# Editing a minibinder against an HTH cro/C1-type domain-containing protein

The target, an HTH cro/C1-type domain-containing protein from Micrococcales (possibly one domain of it): MNEQEQVRLLRERAGLTQRQLAERSGVAQPNIAAYERGSRRPSSKMLERLASAARPRPSVALAAQRSAVEELLRKHHANSARVFGSVARGTDRPGSDLDLLVAFDAAASLFDIAGLGQDLEHLLGVEVDIVSEGGLRPKHARILDEAVPL

The starting minibinder, 63 residues long: MTKEQEKVLEELLKKKSPYAYRVFKKYKEKGMLDIIENDVKNMKGLSEYEKALAKYLLEELKK

Predicted starting complex, target first:
Amino acid sequence: MNEQEQVRLLRERAGLTQRQLAERSGVAQPNIAAYERGSRRPSSKMLERLASAARPRPSVALAAQRSAVEELLRKHHANSARVFGSVARGTDRPGSDLDLLVAFDAAASLFDIAGLGQDLEHLLGVEVDIVSEGGLRPKHARILDEAVPL
Amino acid sequence: MTKEQEKVLEELLKKKSPYAYRVFKKYKEKGMLDIIENDVKNMKGLSEYEKALAKYLLEELKK
Repeated sequence: MNEQEQVRLLRERAGLTQRQLAERSGVAQPNIAAYERGSRRPSSKMLERLASAARPRPSVALAAQRSAVEELLRKHHANSARVFGSVARGTDRPGSDLDLLVAFDAAASLFDIAGLGQDLEHLLGVEVDIVSEGGLRPKHARILDEAVPL
Repeated sequence: MTKEQEKVLEELLKKKSPYAYRVFKKYKEKGMLDIIENDVKNMKGLSEYEKALAKYLLEELKK
């Protein structure tokens, strides 16, 4: 797949106009149009920026898939999960990460931490960051203070 | 690292550690490597494989 097809496809797959992608990405609409025509080549970093902006809002994706999220938590030995960061504050945007604070039980392994994040990213179509409660230190108190139930 | 730890890491790198490396790298990029380091220290059920992998990844990513 060439670079101009990549930009057009990520935009169209997300259901966005060029203007909407420009608004979400902070990239000028004429540049997006030039990328899609092939008159300008986006860098790998620019492609990542555009792809990130075409992602759904994590809060919306989470609400639509709540039951599947809970099933993945059980699969990976997670007793509970809370959101923090932009989703917890109500400020998440398309391209925002989903930040989860997870309480893993004693049966959990490192591969559960990695696997839960990967499975949720596949399910939700957003970047997912897993933070284990067991790793928190007093200096991370803001995560606990901010965290709210799914 | 011991010879046993090196063998464990080689096997995990072949099968599982590309995903583990990606996760630990994300922790580093977010400035949260100390959280997963502390979590590994506190997790009581980790196998010798998991302890060795975590130690290796933490050492590599702190360089």

All structures and outcomes described here were computed, and none was measured in an experiment.

The binder met the site with three helices. Helix 1 ran past target L110, F111 and A114, then paired its R22, K26 and K30 with an acidic patch formed by target D97, E121, E127 and D129. Helix 2 followed the target from V131 to H140. The binder's next loop and helix 3 gathered around target S109, L110 and F111. Each step was compared with the parent sequence, meaning the best design up to that point.

## Step 1: N38D

With N38D in helix 2, predicted affinity fell. The asparagine had lain against target G135 and R137, hydrogen bonding to the G135 backbone, and the variant could not be placed reliably. Aspartate might seem a natural partner for R137, but its side chain cannot donate a hydrogen bond, which may have mattered more.

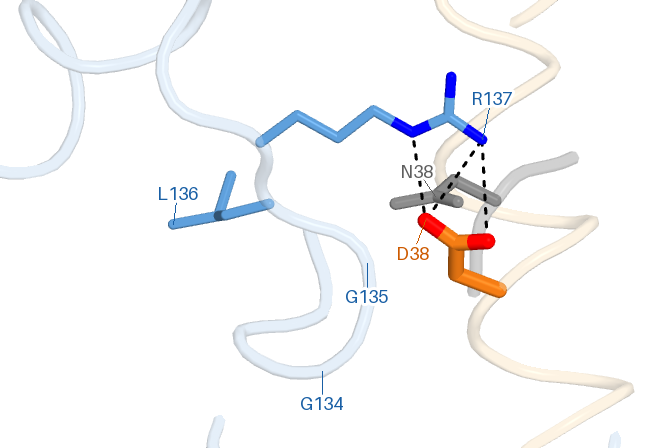
N38D beside target G135 and R137, with the old side chain gray, the new one orange and target residues blue. Here and below, any dashes link polar atoms that lie close in one sampled model; the description keeps to bonds found in a majority of the models.

## Step 2: M32E

M32E underperformed the parent sequence in silico. This helix 2 methionine had only grazed target V131, yet its replacement left the binding mode uncertain. A charge beside that nonpolar side chain was plausibly costly.

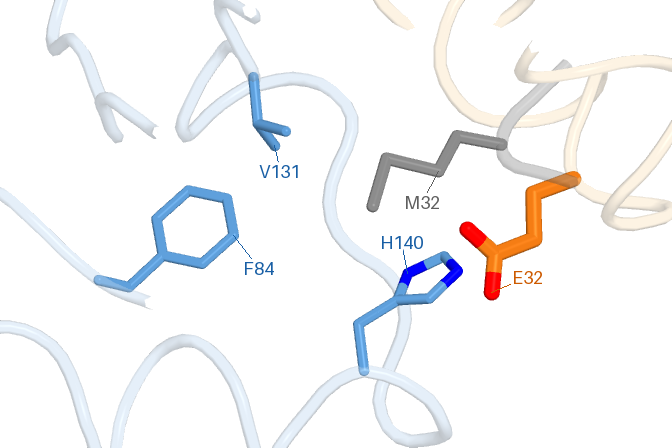
M32E with target F84, V131 and H140.

## Step 3: N42H

N42H left predicted binding about the same and was not kept. At the end of helix 2, the asparagine's hydrogen bond to the target G134 backbone disappeared, and histidine found no lasting partner. Binder K41 also approached the like-charged target R137, while binder K16 left target F111. The hydrogen bond appeared dispensable.

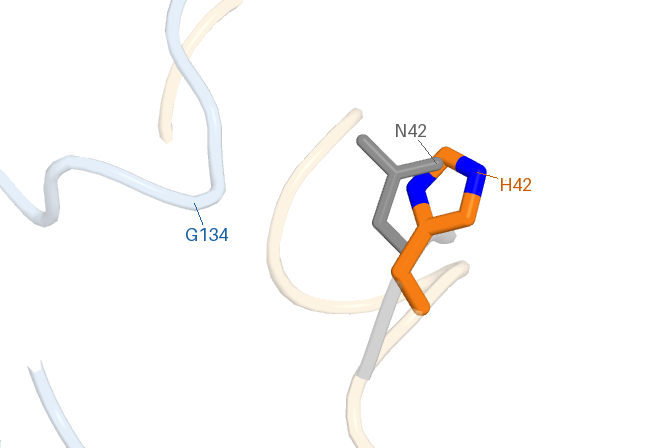
N42H near target G134.

## Step 4: Y19V+Y27D+L53Q

Y19V+Y27D+L53Q scored below the parent sequence. Binder Y19 had rested on target Q118, Y27 had hydrogen bonded to the target I130 backbone, and L53 had touched target F111. No dependable complex emerged. Losing aromatic and nonpolar surface was a likely cause, though no single edit could be blamed.

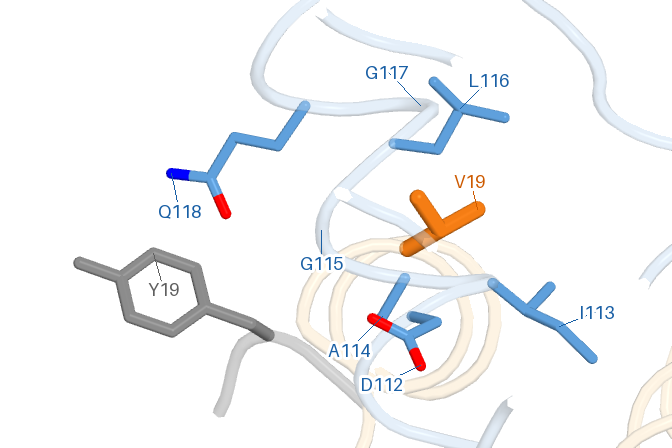
Y19V near target A114, G117 and Q118, with the variant superposed on the earlier design's pose.

## Step 5: K15E+D39A+N42E

Predicted affinity rose with K15E+D39A+N42E, and all three edits were carried forward. Binder position 15 had no persistent contact before or after. D39 had hydrogen bonded to target S132 and the G135 backbone, whereas alanine merely brushed that stretch. Position 42 exchanged its bond to the target G134 backbone for a salt bridge with target R137. Elsewhere, binder Y19 gained a hydrogen bond to target Q118.

The new charge pair may have helped, as may sparing an aspartate the cost of shedding water, but the step did not separate these effects.

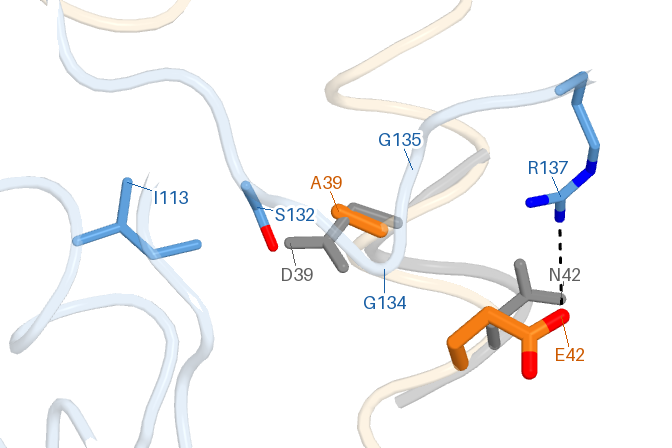
D39A and N42E with target S132, G134, G135 and R137.

## Step 6: I35W

Predicted binding was far weaker with I35W. The isoleucine had nestled among target V131, G135, L136 and H140, and the tryptophan variant had no well-defined placement. The indole was probably too large for this niche beside helix 2.

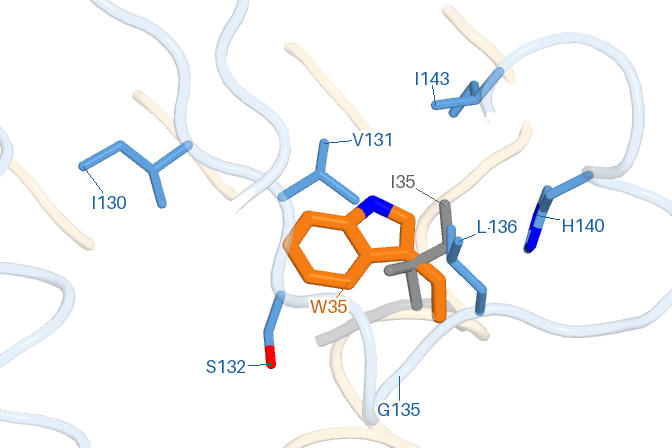
I35W among target V131, G135, L136 and H140.

## Step 7: K16I+V40I+M43H

K16I+V40I+M43H scored far below the parent sequence. Binder K16 and V40 had only skimmed target F111 and L110, respectively, while the loop residue M43 had sat against target A108, S109 and I113. The methionine had the most to lose, but with three edits and no trustworthy model of the complex, the cause stayed open.

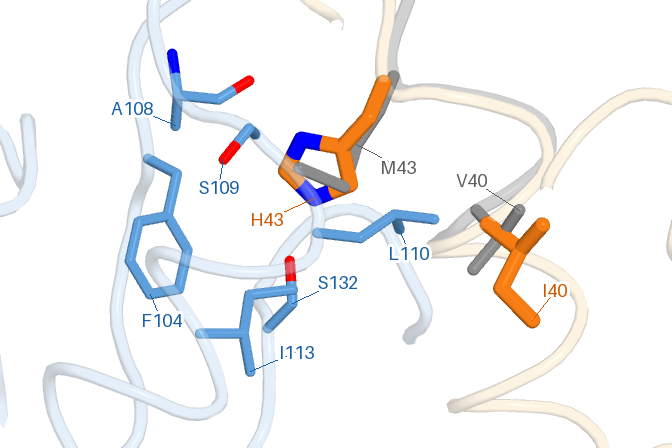
M43H and V40I with target A108, S109, L110 and I113.

## Step 8: L12I+K16I+M43H

L12I+K16I+M43H was predicted to diminish binding. Binder L12 had made no consistent contact, and the variant again lacked a clear docking arrangement. Suspicion fell on the edits shared with the previous step, K16I and M43H, without distinguishing between them.

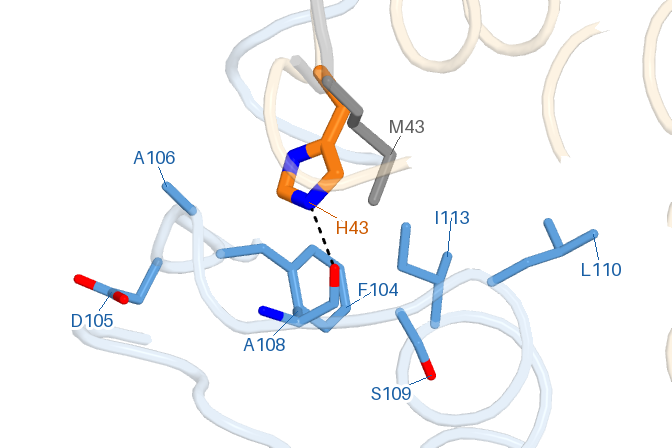
M43H near target A108, S109 and I113.

## Step 9: A20F

A20F outperformed the parent sequence in silico and was retained. In helix 1, alanine had scarcely reached target A114, whereas phenylalanine lay against target L110, F111 and A114. The ring presumably filled spare room over this hydrophobic patch. That seemed to outweigh the contacts lost between binder Y27 and target I130 and S132, and between binder L53 and target L110.

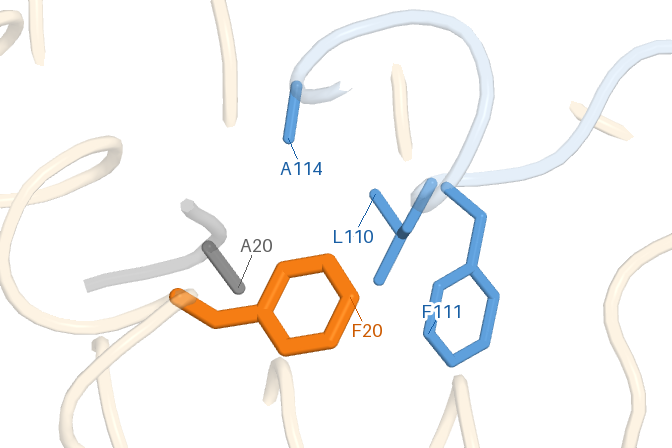
A20F with target L110, F111 and A114.

## Step 10: M43H

On its own, M43H made predicted affinity fall steeply. Methionine's fit against target A108, S109 and I113 gave way to an unresolved binding mode. A rigid, polar imidazole apparently could not stand in for the flexible nonpolar chain, which could also account for steps 7 and 8.

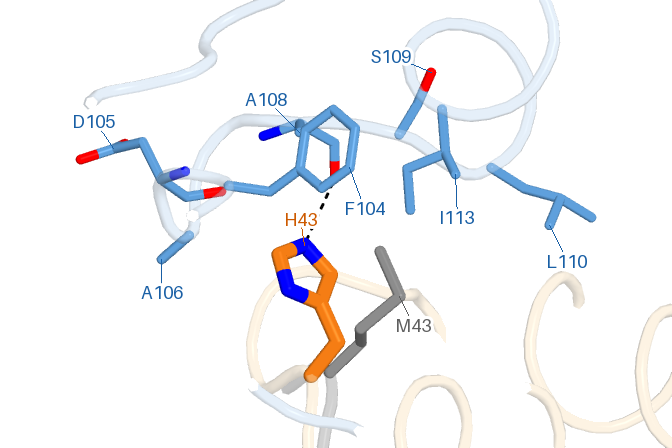
M43H alongside target A106, A108, S109 and I113.

## Step 11: N38T

N38T gave weaker predicted binding. Threonine still touched target G135 and R137 but lost the hydrogen bond to the G135 backbone, although binder Y27 regained contact with target I130. Together with N38D, this suggested that the position needed a donor with asparagine's reach and geometry.

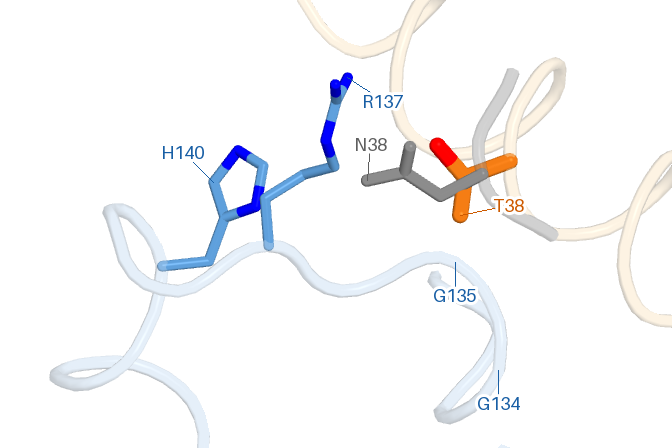
N38T with target G134, G135, R137 and H140.

## Step 12: K16I

K16I was predicted to boost binding greatly, and it joined the parent sequence. The lysine had no stable partner by this stage, but isoleucine settled against target L110, F111 and A114. Contacts shifted along helix 1: binder L12 reached target F111, and binder Y19 traded its hydrogen bond to target Q118 for one to the V128 backbone while meeting target G117. Binder F20 and V23 released target F111 and A114, respectively.

A branched hydrocarbon probably suited this greasy surface much better than a charged side chain. In steps 7 and 8, M43H may have masked the benefit, though those variants also lacked F20.

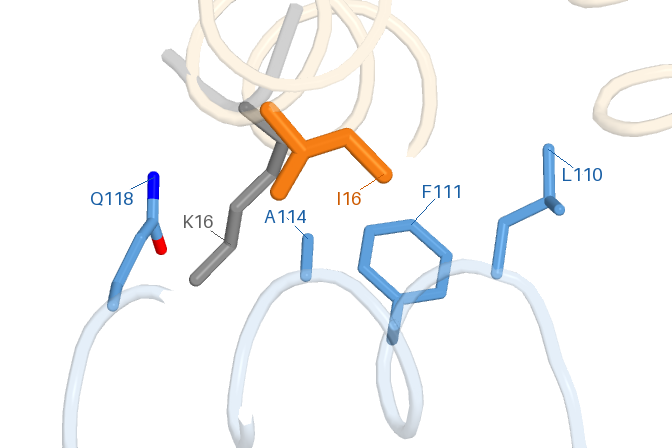
K16I near target L110, F111 and A114, with the earlier binder superposed on the variant's pose.

## Step 13: M43H

Repeated with I16 in place, M43H underperformed by a wide margin in silico. Histidine touched target A106 and hydrogen bonded to the A108 backbone, but gave up target S109 and I113. Binder R22 also lost its bond to the target V128 backbone. The new polar contact seemed a poor exchange for methionine's nonpolar fit.

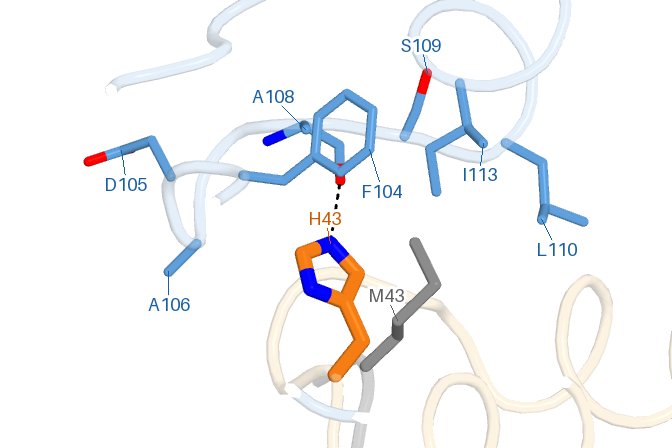
M43H shown with target A106, A108, S109 and I113.

## Step 14: L13K+I16K+A39D

Predicted affinity fell sharply with L13K+I16K+A39D. Binder L13 had touched target F111, and I16 had covered target L110, F111 and A114, but neither lysine held a contact. The restored D39 recovered its hydrogen bond to target S132. Undoing K16I probably explained much of the loss, given step 12, while the shares of the other edits remained unknown.

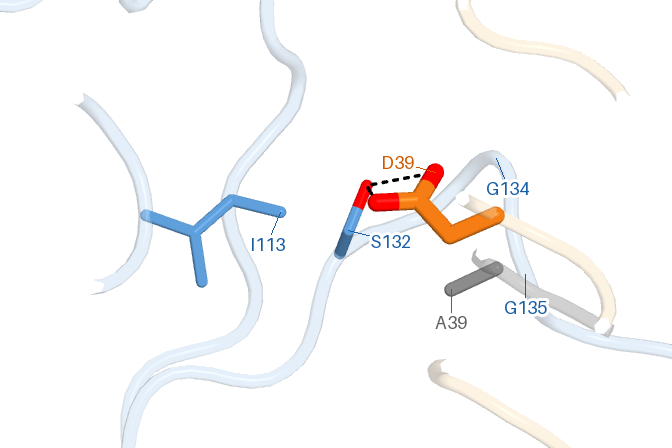
A39D with target S132, G134 and G135.

## Step 15: Y27M+E42N+M43H

Y27M+E42N+M43H scored far below the parent sequence. Binder Y27 had contacted target F84, D129 and V131 and hydrogen bonded to target D99, whereas methionine kept only V131. Position 42 swapped its salt bridge with target R137 for the old bond to the G134 backbone, and H43 again turned toward target A106. Since M43H alone had been so damaging, the cost of its companions could not be judged.

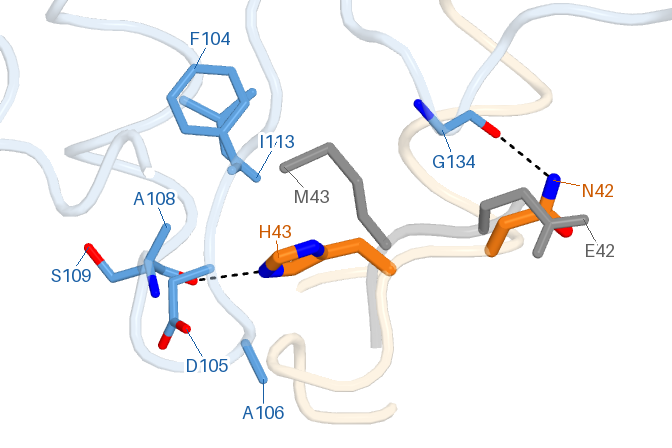
M43H and E42N with target A106, A108, I113 and G134.

## Step 16: F20A+E42N+E50Q

For F20A+E42N+E50Q, predicted binding was much weaker. The edits removed the ring lying on target L110, I113 and A114 and the charge paired with target R137. They also neutralized binder E50 in helix 3, which had touched target L110 and F111 and hydrogen bonded to the L110 backbone. No convincing complex was obtained. Step 9 suggested that losing F20 contributed, but E50Q was not tested alone.

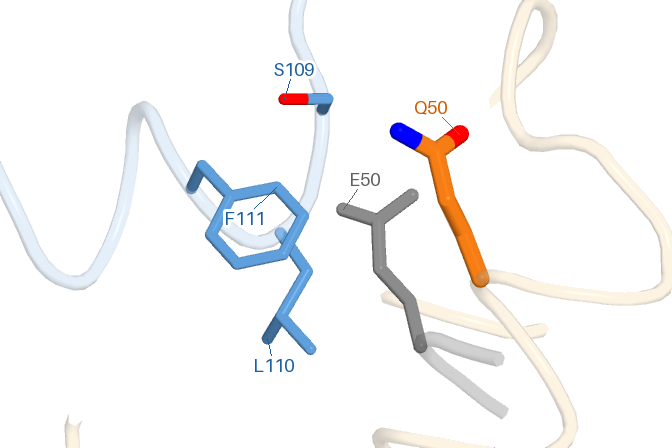
E50Q beside target S109, L110 and F111.

## Step 17: A54P

A54P was predicted to diminish binding severely. Neither residue engaged the target, so the effect was probably indirect: proline lacks the backbone amide hydrogen and may have distorted helix 3. Consistent with a shifted bundle, binder L12 lost target F111 and binder I16 lost target A114, while binder V40 and Y49 met target L110 and F111, respectively.

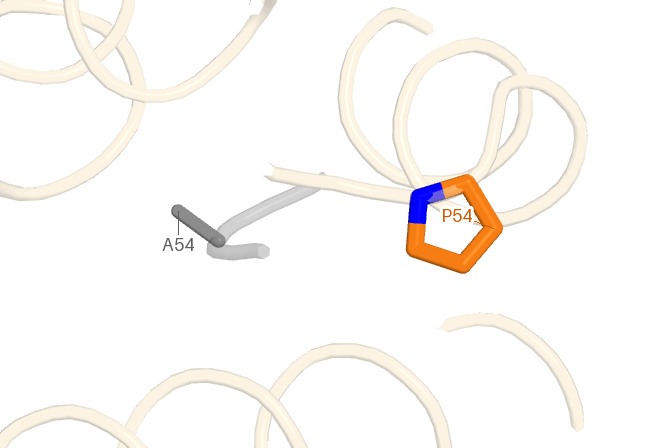
A54P, with the earlier binder superposed on the variant's pose and no target residue near enough to draw.

## Step 18: V40I

V40I scored about level with the parent sequence and was not adopted. Neither side chain made a sustained target contact from this helix 2 position, so the extra carbon seemed to be tolerated without adding anything.

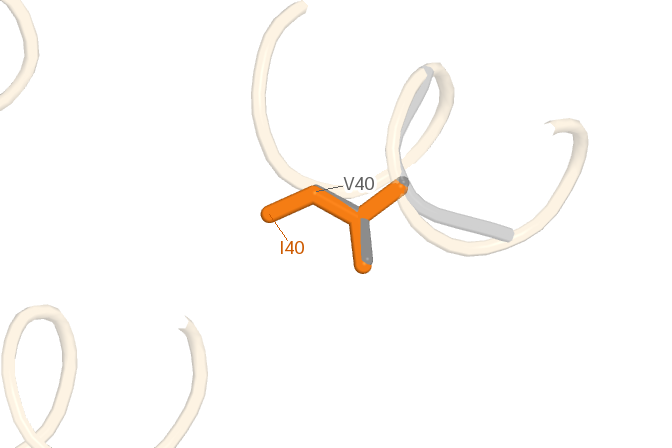
V40I, with no target residue close enough to show.

## The final design

The best design came from step 12. It carried K15E+K16I+A20F+D39A+N42E and far outperformed the starting design in silico, with a confidently modelled interface.

Its sequence: MTKEQEKVLEELLKEISPYFYRVFKKYKEKGMLDIIENAVKEMKGLSEYEKALAKYLLEELKK

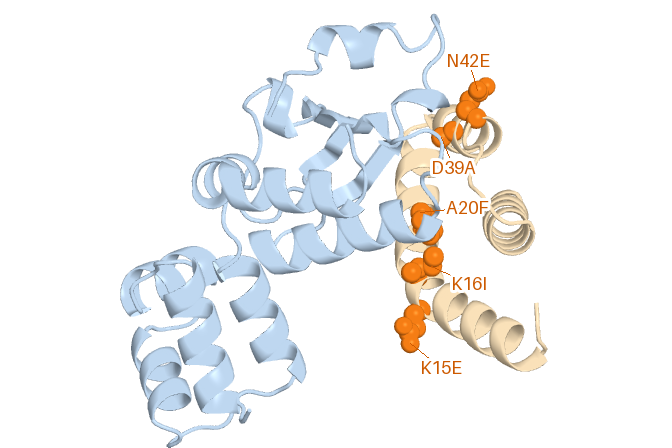
The final complex, with the target pale blue, the binder pale orange and side chains that differ from the start as orange spheres.

## What this target wants from a binder

The predictions most clearly favored nonpolar cover for target L110, F111, I113 and A114. Isoleucine at binder position 16 and phenylalanine at 20 each helped as single edits, and binder L9, L12 and L13 surrounded target F111. At the edge of that patch, flexible methionine was strongly preferred to histidine at binder position 43.

Along helix 2, the predictions favored isoleucine over tryptophan at 35, and asparagine at 38 to bond with the target G135 backbone. Alanine at 39 and glutamate at 42, opposite target R137, were supported only as a group with K15E. Binder R22, K26 and K30 supplied positive charge for the target's acidic patch, while binder Y19, Y27 and E50 combined close contact with hydrogen bonds, though none of these was tested singly.

The changes to avoid, by these predictions, were lysine over the hydrophobic patch, acidic residues at binder positions 32 and 38, threonine at 38, great bulk at 35, histidine at 43, and proline within helix 3, even at a position that never touched the target.